# Reading a Nanobody Interface on a Pyridoxal Phosphate Homeostasis Protein

The target was the pyridoxal phosphate homeostasis protein from Clostridia, a member of a family that helps cells manage vitamin B6. The binder was a nanobody, a single antibody domain of 122 residues. Both chains are numbered sequentially from their first residue.

Target sequence: MENYVYIENNLKSLTEEISSLAEKVGRRVTLVSVTKSGTDEELIALCRAGASDVGENRPQELVRRGTLLSEQGLSPRLHEIGNLQRNKVKYIIDRVALIHSLDSEPLAAEIDRQAKRVGRRVPVLIEINSGREEAKGGIMPECAEQFAEAVRKYENLSLSGVMTMGPALDKEEELRPYFRLTKEIFDNLEKKGYFEGDGILSMGMSDSYRVAIEEGSTLVRVGRRLFSKE

Starting nanobody sequence: EVQLQASGGGFVQPGGSLRLSCAASGATFNNYGMGWFRQAPGKEREFVSAISLGSDDTHYYADSVKGRFTISRDNSKNTVYLQMNSLRAEDTATYYCAWAHVFRGSWVYQYWGQGTQVTVSS

Predicted starting complex, target first:
């Protein structure tokens, strides 16, 4: 049987680093473990080692792996962190803890309809296109408040914060302006009372979480490092 | 190993009654909730009723079953019951129980039992 001590060590090391960075800024930061690079066995080992939040890009994998984890008696929170097509919402709506990628009113309406069918109010984050890249998803920064207001009409959505990926850049320091812009949007929406509960600011990935935490992130999405044997 | 065991299904005439049970075993469940869902052939699974397993005994019903179904629990047996009265043909479905944890006030249904068939027919 394969030894999964490297998964345990990687999770512990990453968690300790994030905790240290979060202490410097006086904030709690949630780690969402991005699991697409891991095998099913590595995912199970990760959750047994104490990962409380896992993220999947593809809805079908969220369902398949959620079922796999439940069969093992494991119950991490399942995050939808990828592009969510409207026709896939029905498959995840009963088990998804947080949808990070809300970026259109048609998607909001479908999540609302499906959430009502399963008796839920589902936490969602508005995805901000902080790089203003027309070929990418997300709400343009200047439209964020108008979109948040439109989301209010959906009784089965719980608007809980914002998310950004930022543009694809080589150096993490180059992402700082985009994280800062997203933090400004987050603060404005929070101050105006758009969020239910404490707001979630989901930004920062494997190559950028340190800068994202400095710029105000409350949730980071880190993956490949968790499954590295080296 | 977590198991949810749903039972109590069967055949019943319109206007009749059935009582479903869902027992949980195999792990200690924290203060969560349990829900009943149903799925008719060719349709999507839909919410029926849910009850908190905590101290406040909060419970919910889908509009289609309000006044006809009553959810209850026995925490000493880790069991939830669904009393179904005034049954109609449209209540025919496989009934599933599910165990939920709460995240940000939202019920997330992560454990699902095997279904029990309810058939309402003359």
């Amino acid at each position: 049987m394969e030894n999964y001590v490297y998964i345990e060590n990687n999770l512990k090391s990453l968690t300790e680093e994030i905790s240290s960075l979060a202490e410097k800024v006086g904030r709690r930061v949630t780690l969402v473990s991005v699991t697409k690079s891991g095998t099913d066995e590595e995912l199970i080992a990760l959750c047994r080692a104490g990962a409380s939040d896992v993220g999947e890009n593809r809805p079908q994998e969220l369902v398949r792996r959620g079922t796999l984890l439940s069969e093992q008696g494991l119950s991490p929170r399942l995050h939808e962190i990828g592009n969510l097509q409207r026709n896939k919402v029905k498959y995840i709506i009963d088990r998804v803890a947080l949808i990070h990628s809300l970026d259109s009113e048609p998607l909001a309406a479908e999540i609302d309809r499906q959430a009502k069918r399963v008796g839920r109010r589902v936490p969602v984050l508005i995805e901000i296109n902080s790089g203003r890249e027309e070929a990418k998803g997300g709400i343009m920064p200047e439209c964020a408040e108008q979109f948040a207001e439109a989301v209010r009409k959906y009784e089965n959505l719980s608007l809980s914060g914002v998310m950004t990926m930022g543009p694809a850049l080589d150096k993490e320091e180059e992402l700082r302006p985009y994280f800062r812009l997203t933090k400004e949007i987050f603060d404005n929406l929070e101050k105006k009372g758009y969020f239910e509960g404490d707001g979630i600011l989901s930004m920062g990935m494997s190559d950028s979480y340190r800068v994202a935490i400095e710029e105000g992130s409350t949730l980071v999405r880190v993956g490949r490092r968790l499954f590295s044997k080296e | 190993e977590v198991q949810l065991q749903a039972s109590g299904g069967g055949f019943v005439q319109p206007g009749g009654s059935l009582r479903l049970s869902c027992a949980a075993s195999g792990a200690t469940f924290n203060n969560y909730g349990m829900g009943w869902f149903r799925q008719a052939p060719g349709k999507e699974r839909e919410f029926v009723s849910a009850i908190s397993l905590g101290s406040d005994d909060t419970h919910y019903y889908a509009d289609s079953v309000k006044g006809r179904f009553t959810i209850s629990r026995d925490n000493s047996k880790n069991t939830v019951y669904l009393q179904m009265n005034s049954l109609r043909a449209e209540d025919t479905a496989t009934y599933y129980c599910a165990w939920a944890h709460v995240f940000r006030g939202s019920w997330v249904y992560q454990y699902w039992g095997q279904g029990t068939q309810v058939t309402v027919s003359s």

The site on the target combined strands, helix ends and loops, and it was rich in arginine: Arg77, Arg95, Arg117, Arg120 and Arg121 all lay within it. Small or greasy residues such as Ala97, Val118 and Pro123 sat among them. The nanobody met this surface with its long CDR3 loop and part of its framework. Framework residue Glu44 formed a salt bridge with target Lys90 and Arg117, while Phe37 and Phe47 rested against target Val118.

Every structure here, and every gain, loss or tie, was computed rather than measured. Whether any of these nanobodies truly binds is unknown. Each mutant was compared with the template, meaning the best design up to that point.

## 1. Ser106→Arg

By the model's reckoning, the Ser106→Arg mutant was a far weaker binder than the template. In CDR3, the Ser106 side chain had hydrogen-bonded to target Arg120 and to the backbone of Arg121, and had rested on Pro123. The model could not place Arg106 reliably. A likely reason is charge: the substitution brought a large, positive side chain towards two target arginines.

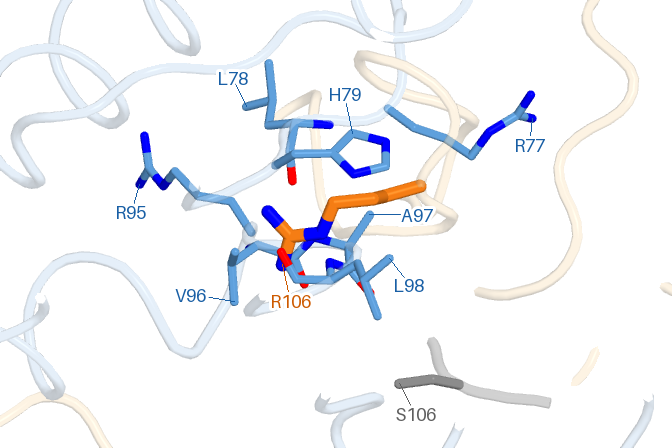
Close-up of Ser106→Arg laid onto the earlier design's pose, with the old side chain gray, the new one orange and target residues, including Arg77, Arg95 and Leu98, blue. Throughout, dashed lines are the polar contacts of just the one model drawn; the text follows the consensus of the predictions, so the two can differ.

## 2. Phe103→Met with Tyr109→Lys

With Phe103→Met and Tyr109→Lys, the binder likely ranked far below the template. Phe103 had packed against target Arg77 and Ala97, and the backbone of Tyr109 had paired with that of Asp94. Neither new residue had a dependable position. Methionine has no aromatic ring to lay against Arg77, which may have hurt, but the two substitutions cannot be separated.

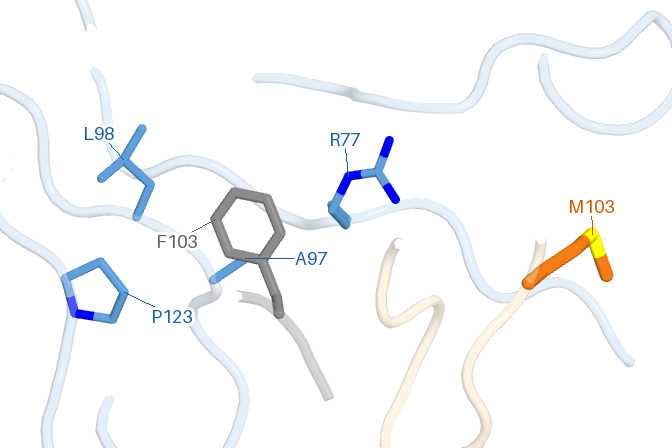
Close-up of Phe103→Met laid onto the earlier design's pose, with target Arg77, Ala97, Leu98 and Pro123.

## 3. Arg104→Pro with Tyr111→Asp

Predicted binding fell far below the template with Arg104→Pro and Tyr111→Asp. The Arg104 side chain had hydrogen-bonded to target Ser160 and to the backbones of Glu196 and Asp198, while also touching Ile200. Tyr111 had covered Ser70 and Ser75. Neither replacement could be positioned with confidence. Proline's side chain cannot form hydrogen bonds, so losing those of Arg104 probably contributed, although Tyr111→Asp may share the blame.

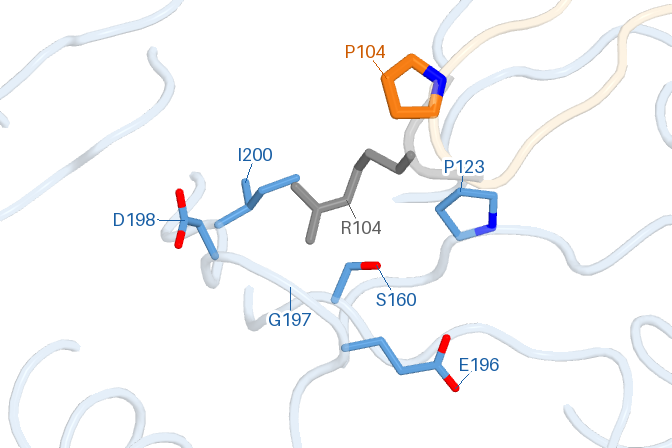
Close-up of Arg104→Pro, with target Pro123, Ser160, Glu196, Gly197, Asp198 and Ile200.

## 4. Tyr109→Glu

By the model's reckoning, the Tyr109→Glu mutant was a much weaker binder than the template. This substitution came alone, so the predicted loss belonged to position 109. The backbone pairing between Tyr109 and target Asp94 was no longer reliably modelled. Glutamate put a negative charge near the negative Asp94, and repulsion between them is a plausible cause.

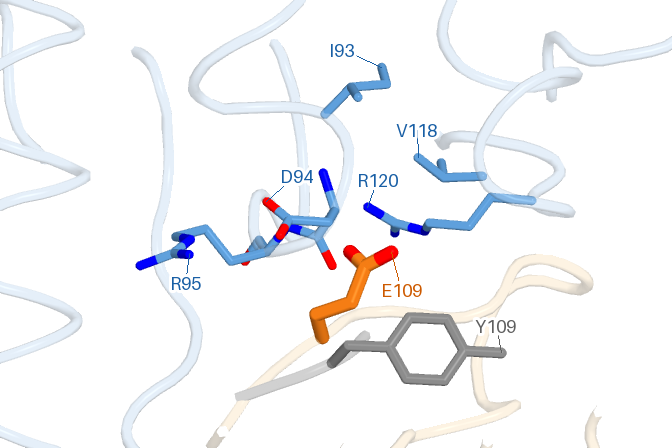
Close-up of Tyr109→Glu laid onto the earlier design's pose, with target Ile93, Asp94, Arg95, Val118 and Arg120.

## 5. Val108→Gln with Tyr109→Leu

With Val108→Gln and Tyr109→Leu, the binder likely ranked far below the template. Yet the contacts looked respectable. Val108 had packed on target Arg95; Gln108 kept that contact, added Ala97 and hydrogen-bonded through its side chain to the backbone of Pro76. Leu109 kept the backbone pairing with Asp94 and also packed on it. Nearby, Tyr111 lost its contact with Ser75, but that seems too little to explain so large a drop.

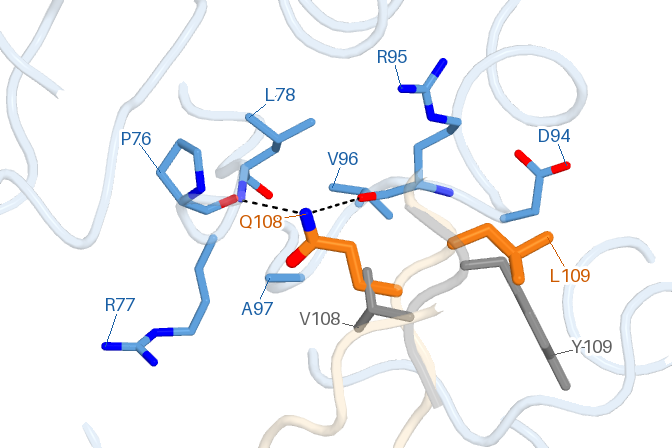
Close-up of Val108→Gln and Tyr109→Leu, with target Pro76, Arg77, Asp94, Arg95 and Ala97 among the residues drawn.

## 6. Val102→Ile with Trp107→Leu

Predicted binding rose above the template with Val102→Ile and Trp107→Leu, and both substitutions were carried forward. Residue 102 had no steady target contact before or after. At 107, the link to target Arg120 was a hydrogen bond from the nanobody's own backbone, and leucine kept it. Since the tryptophan side chain had made no listed contact, its bulk was probably dispensable. Arg104 also gained packing on Pro123, but the contacts do not show which substitution helped.

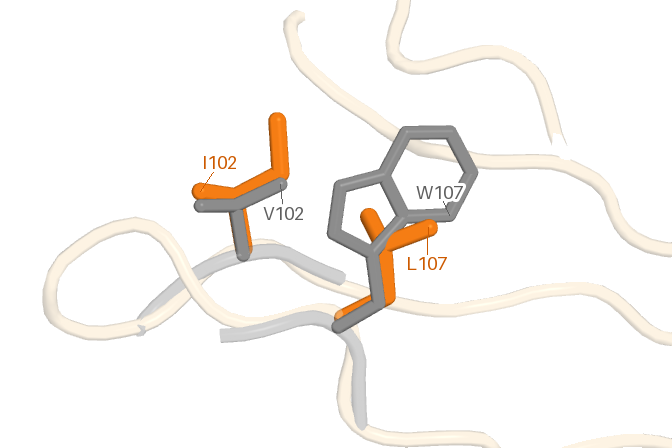
Close-up of Trp107→Leu and Val102→Ile, where no target residue is close enough to be drawn.

## 7. Phe103→Glu with Ser106→Val

By the model's reckoning, the Phe103→Glu and Ser106→Val mutant was a far weaker binder than the template. Phe103 now packed on target Pro123 as well as Arg77 and Ala97, and Ser106 still hydrogen-bonded to Arg120 and the Arg121 backbone. Neither replacement settled into a trustworthy position. Valine's side chain cannot hydrogen-bond as serine's did, a probable part of the loss, though the pair leaves each share unknown.

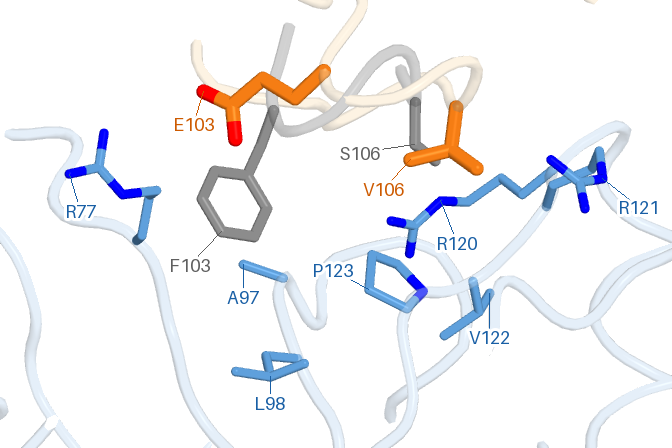
Close-up of Phe103→Glu and Ser106→Val, with target Arg77, Ala97, Arg120, Arg121 and Pro123 among the residues drawn.

## 8. Gly54→Ser

With Gly54→Ser, the binder likely ranked above the template, and the serine was kept. Residue 54 lies in CDR2 and had no steady contact with the target as either glycine or serine. The contacts therefore offer no explanation for the predicted gain.

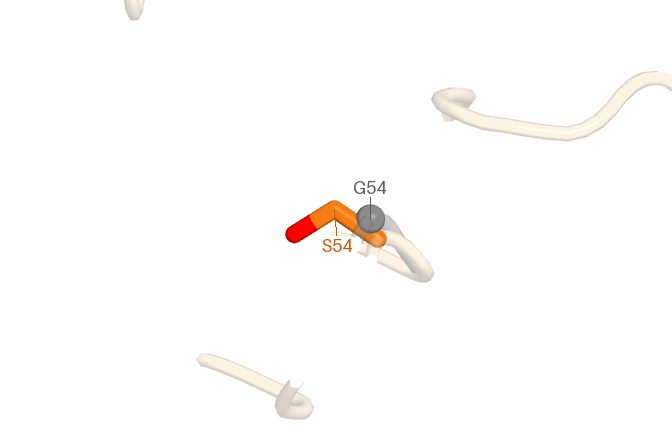
Close-up of Gly54→Ser, where no target residue is close enough to be drawn.

## 9. Arg104→Gly with Val108→Ile

Predicted binding dropped far below the template with Arg104→Gly and Val108→Ile. Ile108 kept the packing on target Arg95 and added Ala97. Gly104, by contrast, held none of Arg104's contacts with Pro123, Ser160, Glu196, Asp198 and Ile200. Glycine has no side chain to reach them, so position 104 was the likelier source of the loss, though the pair did not prove it.

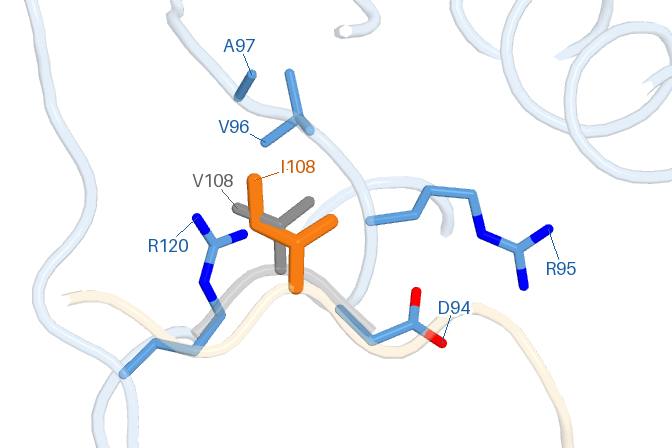
Close-up of Val108→Ile, with target Asp94, Arg95, Val96, Ala97 and Arg120.

## 10. Gly33→Ala with His101→Tyr

By the model's reckoning, the Gly33→Ala and His101→Tyr mutant was a stronger binder than the template, and both substitutions were carried forward. Ala33, in CDR1, touched nothing on the target, as before. His101 had made no steady contact, whereas Tyr101 packed on target Arg77, perhaps because its larger aromatic side chain suited the arginine. Ser106 regained packing on Pro123, and Tyr109 now packed on Asp94 and Arg120. The pair shares the credit.

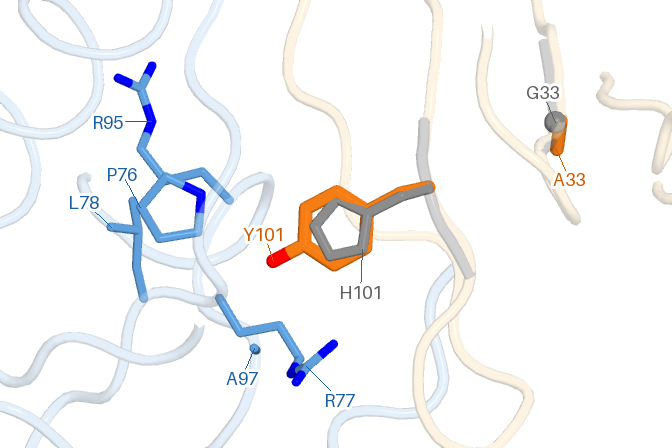
Close-up of His101→Tyr and Gly33→Ala, with target Pro76, Arg77, Leu78, Arg95 and Ala97.

## 11. Tyr101→Asn

With Tyr101→Asn, the binder likely ranked below the template. Tyr101 had packed on target Arg77; Asn101 only grazed Ser75. The side chain of Gln110 also lost its hydrogen bonds to Ser70 and the Leu74 backbone, leaving one from its own backbone to Ser70. Val108 gained contact with Ala97. Asparagine is smaller and not aromatic, which probably explains the lost packing on Arg77.

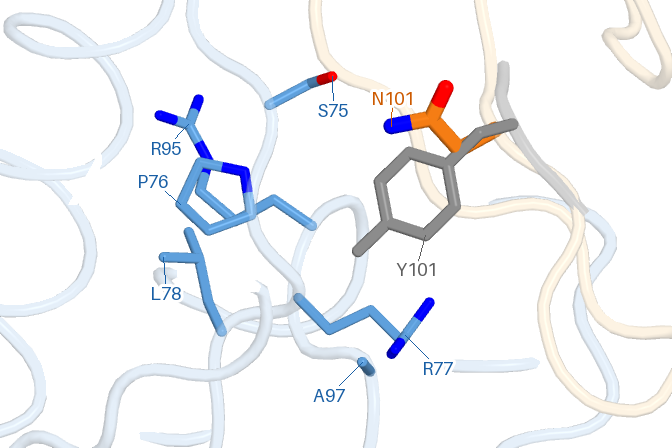
Close-up of Tyr101→Asn, with target Ser75, Pro76, Arg77, Leu78, Arg95 and Ala97.

## 12. Tyr101→Trp with Gln110→Thr

Predicted binding slipped below the template with Tyr101→Trp and Gln110→Thr. Trp101 packed on and hydrogen-bonded to target Ser75 instead of packing on Arg77. Thr110 kept only a hydrogen bond from its backbone to Ser70, losing the side-chain bonds to Ser70 and the Leu74 backbone. Threonine is shorter than glutamine, which may account for that, but the two effects cannot be divided.

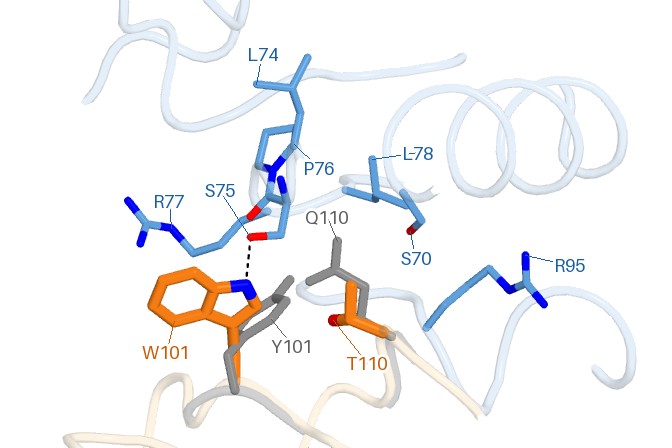
Close-up of Tyr101→Trp and Gln110→Thr, with target Ser70, Leu74, Ser75 and Arg77 among the residues drawn.

## 13. Tyr101→Asp with Phe103→Leu

By the model's reckoning, the Tyr101→Asp and Phe103→Leu mutant was a far weaker binder than the template. Asp101 made only a fleeting contact with target Ser75, and Leu103 kept Arg77 but lost Ala97. Arg104 lost its bond to Ser160, Tyr109 its packing on Arg120, and Gln110 its bond to the Leu74 backbone. Losing two aromatic rings beside Arg77 probably mattered, in unknown proportions.

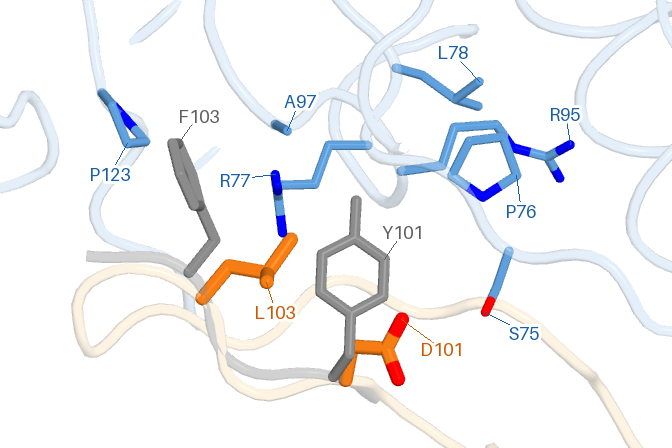
Close-up of Phe103→Leu and Tyr101→Asp, with target Ser75, Arg77, Ala97 and Pro123 among the residues drawn.

## 14. Asp57→Ser

With Asp57→Ser, the binder likely ranked alongside the template, so the aspartate stayed. Residue 57, in CDR2, had no steady target contact in either form, which fits the flat prediction.

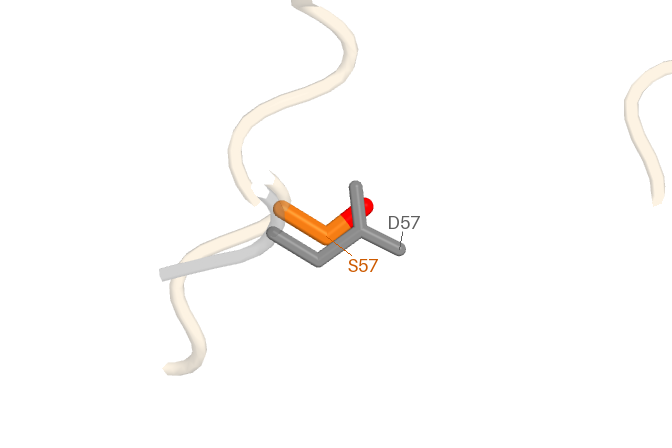
Close-up of Asp57→Ser, where no target residue is close enough to be drawn.

## 15. Arg104→Ser with Val108→Thr

Predicted binding fell far below the template with Arg104→Ser and Val108→Thr. Thr108 still packed on target Arg95, but Ser104 made no steady contact. Tyr101 shifted from Arg77 to Ser75, and framework Trp112 lost Asp94. Serine is much shorter than arginine and probably could not reach the same partners, though Val108→Thr may also have contributed.

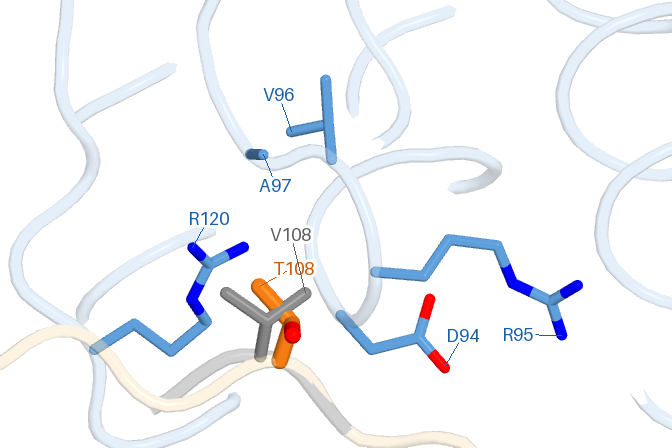
Close-up of Val108→Thr, with target Asp94, Arg95, Val96, Ala97 and Arg120.

## The final design

The template left standing was the mutant from trial 10. It carried Gly33→Ala, Gly54→Ser, His101→Tyr, Val102→Ile and Trp107→Leu, and was predicted to bind far more strongly than the starting nanobody.

Final nanobody sequence: EVQLQASGGGFVQPGGSLRLSCAASGATFNNYAMGWFRQAPGKEREFVSAISLSSDDTHYYADSVKGRFTISRDNSKNTVYLQMNSLRAEDTATYYCAWAYIFRGSLVYQYWGQGTQVTVSS

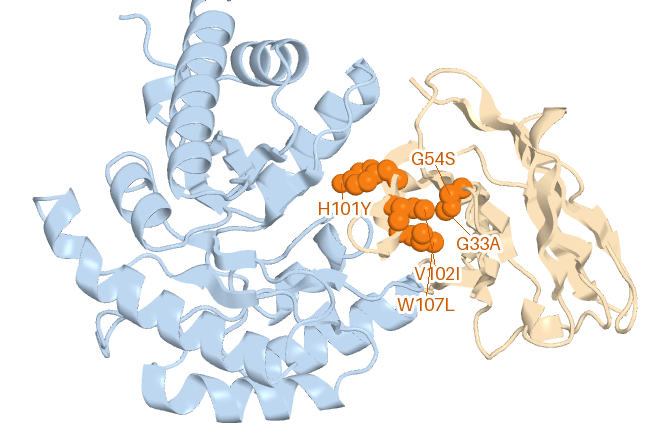
The whole final complex, with the target pale blue, the binder pale orange and the side chains that differ from the start shown as orange spheres.

## What this target wants from a binder

The predictions favor a CDR3 that answers an arginine-rich surface with aromatic rings and well-placed hydrogen bonds. Position 101 favored tyrosine over asparagine, tested alone; tryptophan and aspartate also lost, but in pairs. Position 103 favored phenylalanine against Arg77 and Ala97, although methionine, glutamate and leucine were all tried alongside other substitutions.

Position 104 appeared to need arginine's long, hydrogen-bonding side chain: proline, glycine and serine all accompanied large predicted losses, again in pairs. Position 106 favored small, polar serine. Arginine failed there alone, and valine failed in a pair. Tyrosine was favored at 109, where glutamate alone was costly and lysine and leucine fared badly in pairs. Gln110 and Tyr111 also seem worth keeping, on the thinner evidence of one paired trial each.

At 107 the backbone made the contact, so leucine could serve. Val108 was never changed alone, and its own importance remains open. The framework contacts of Phe37, Glu44, Arg45, Phe47 and Trp112 were never tested by substitution, so keeping them is simply prudent.

The things to avoid are added positive charge at 106, negative charge at 109 beside Asp94, and short side chains at 104. Away from the contacts, Gly54→Ser was a reminder that a predicted gain can arise where the interface shows no reason for it.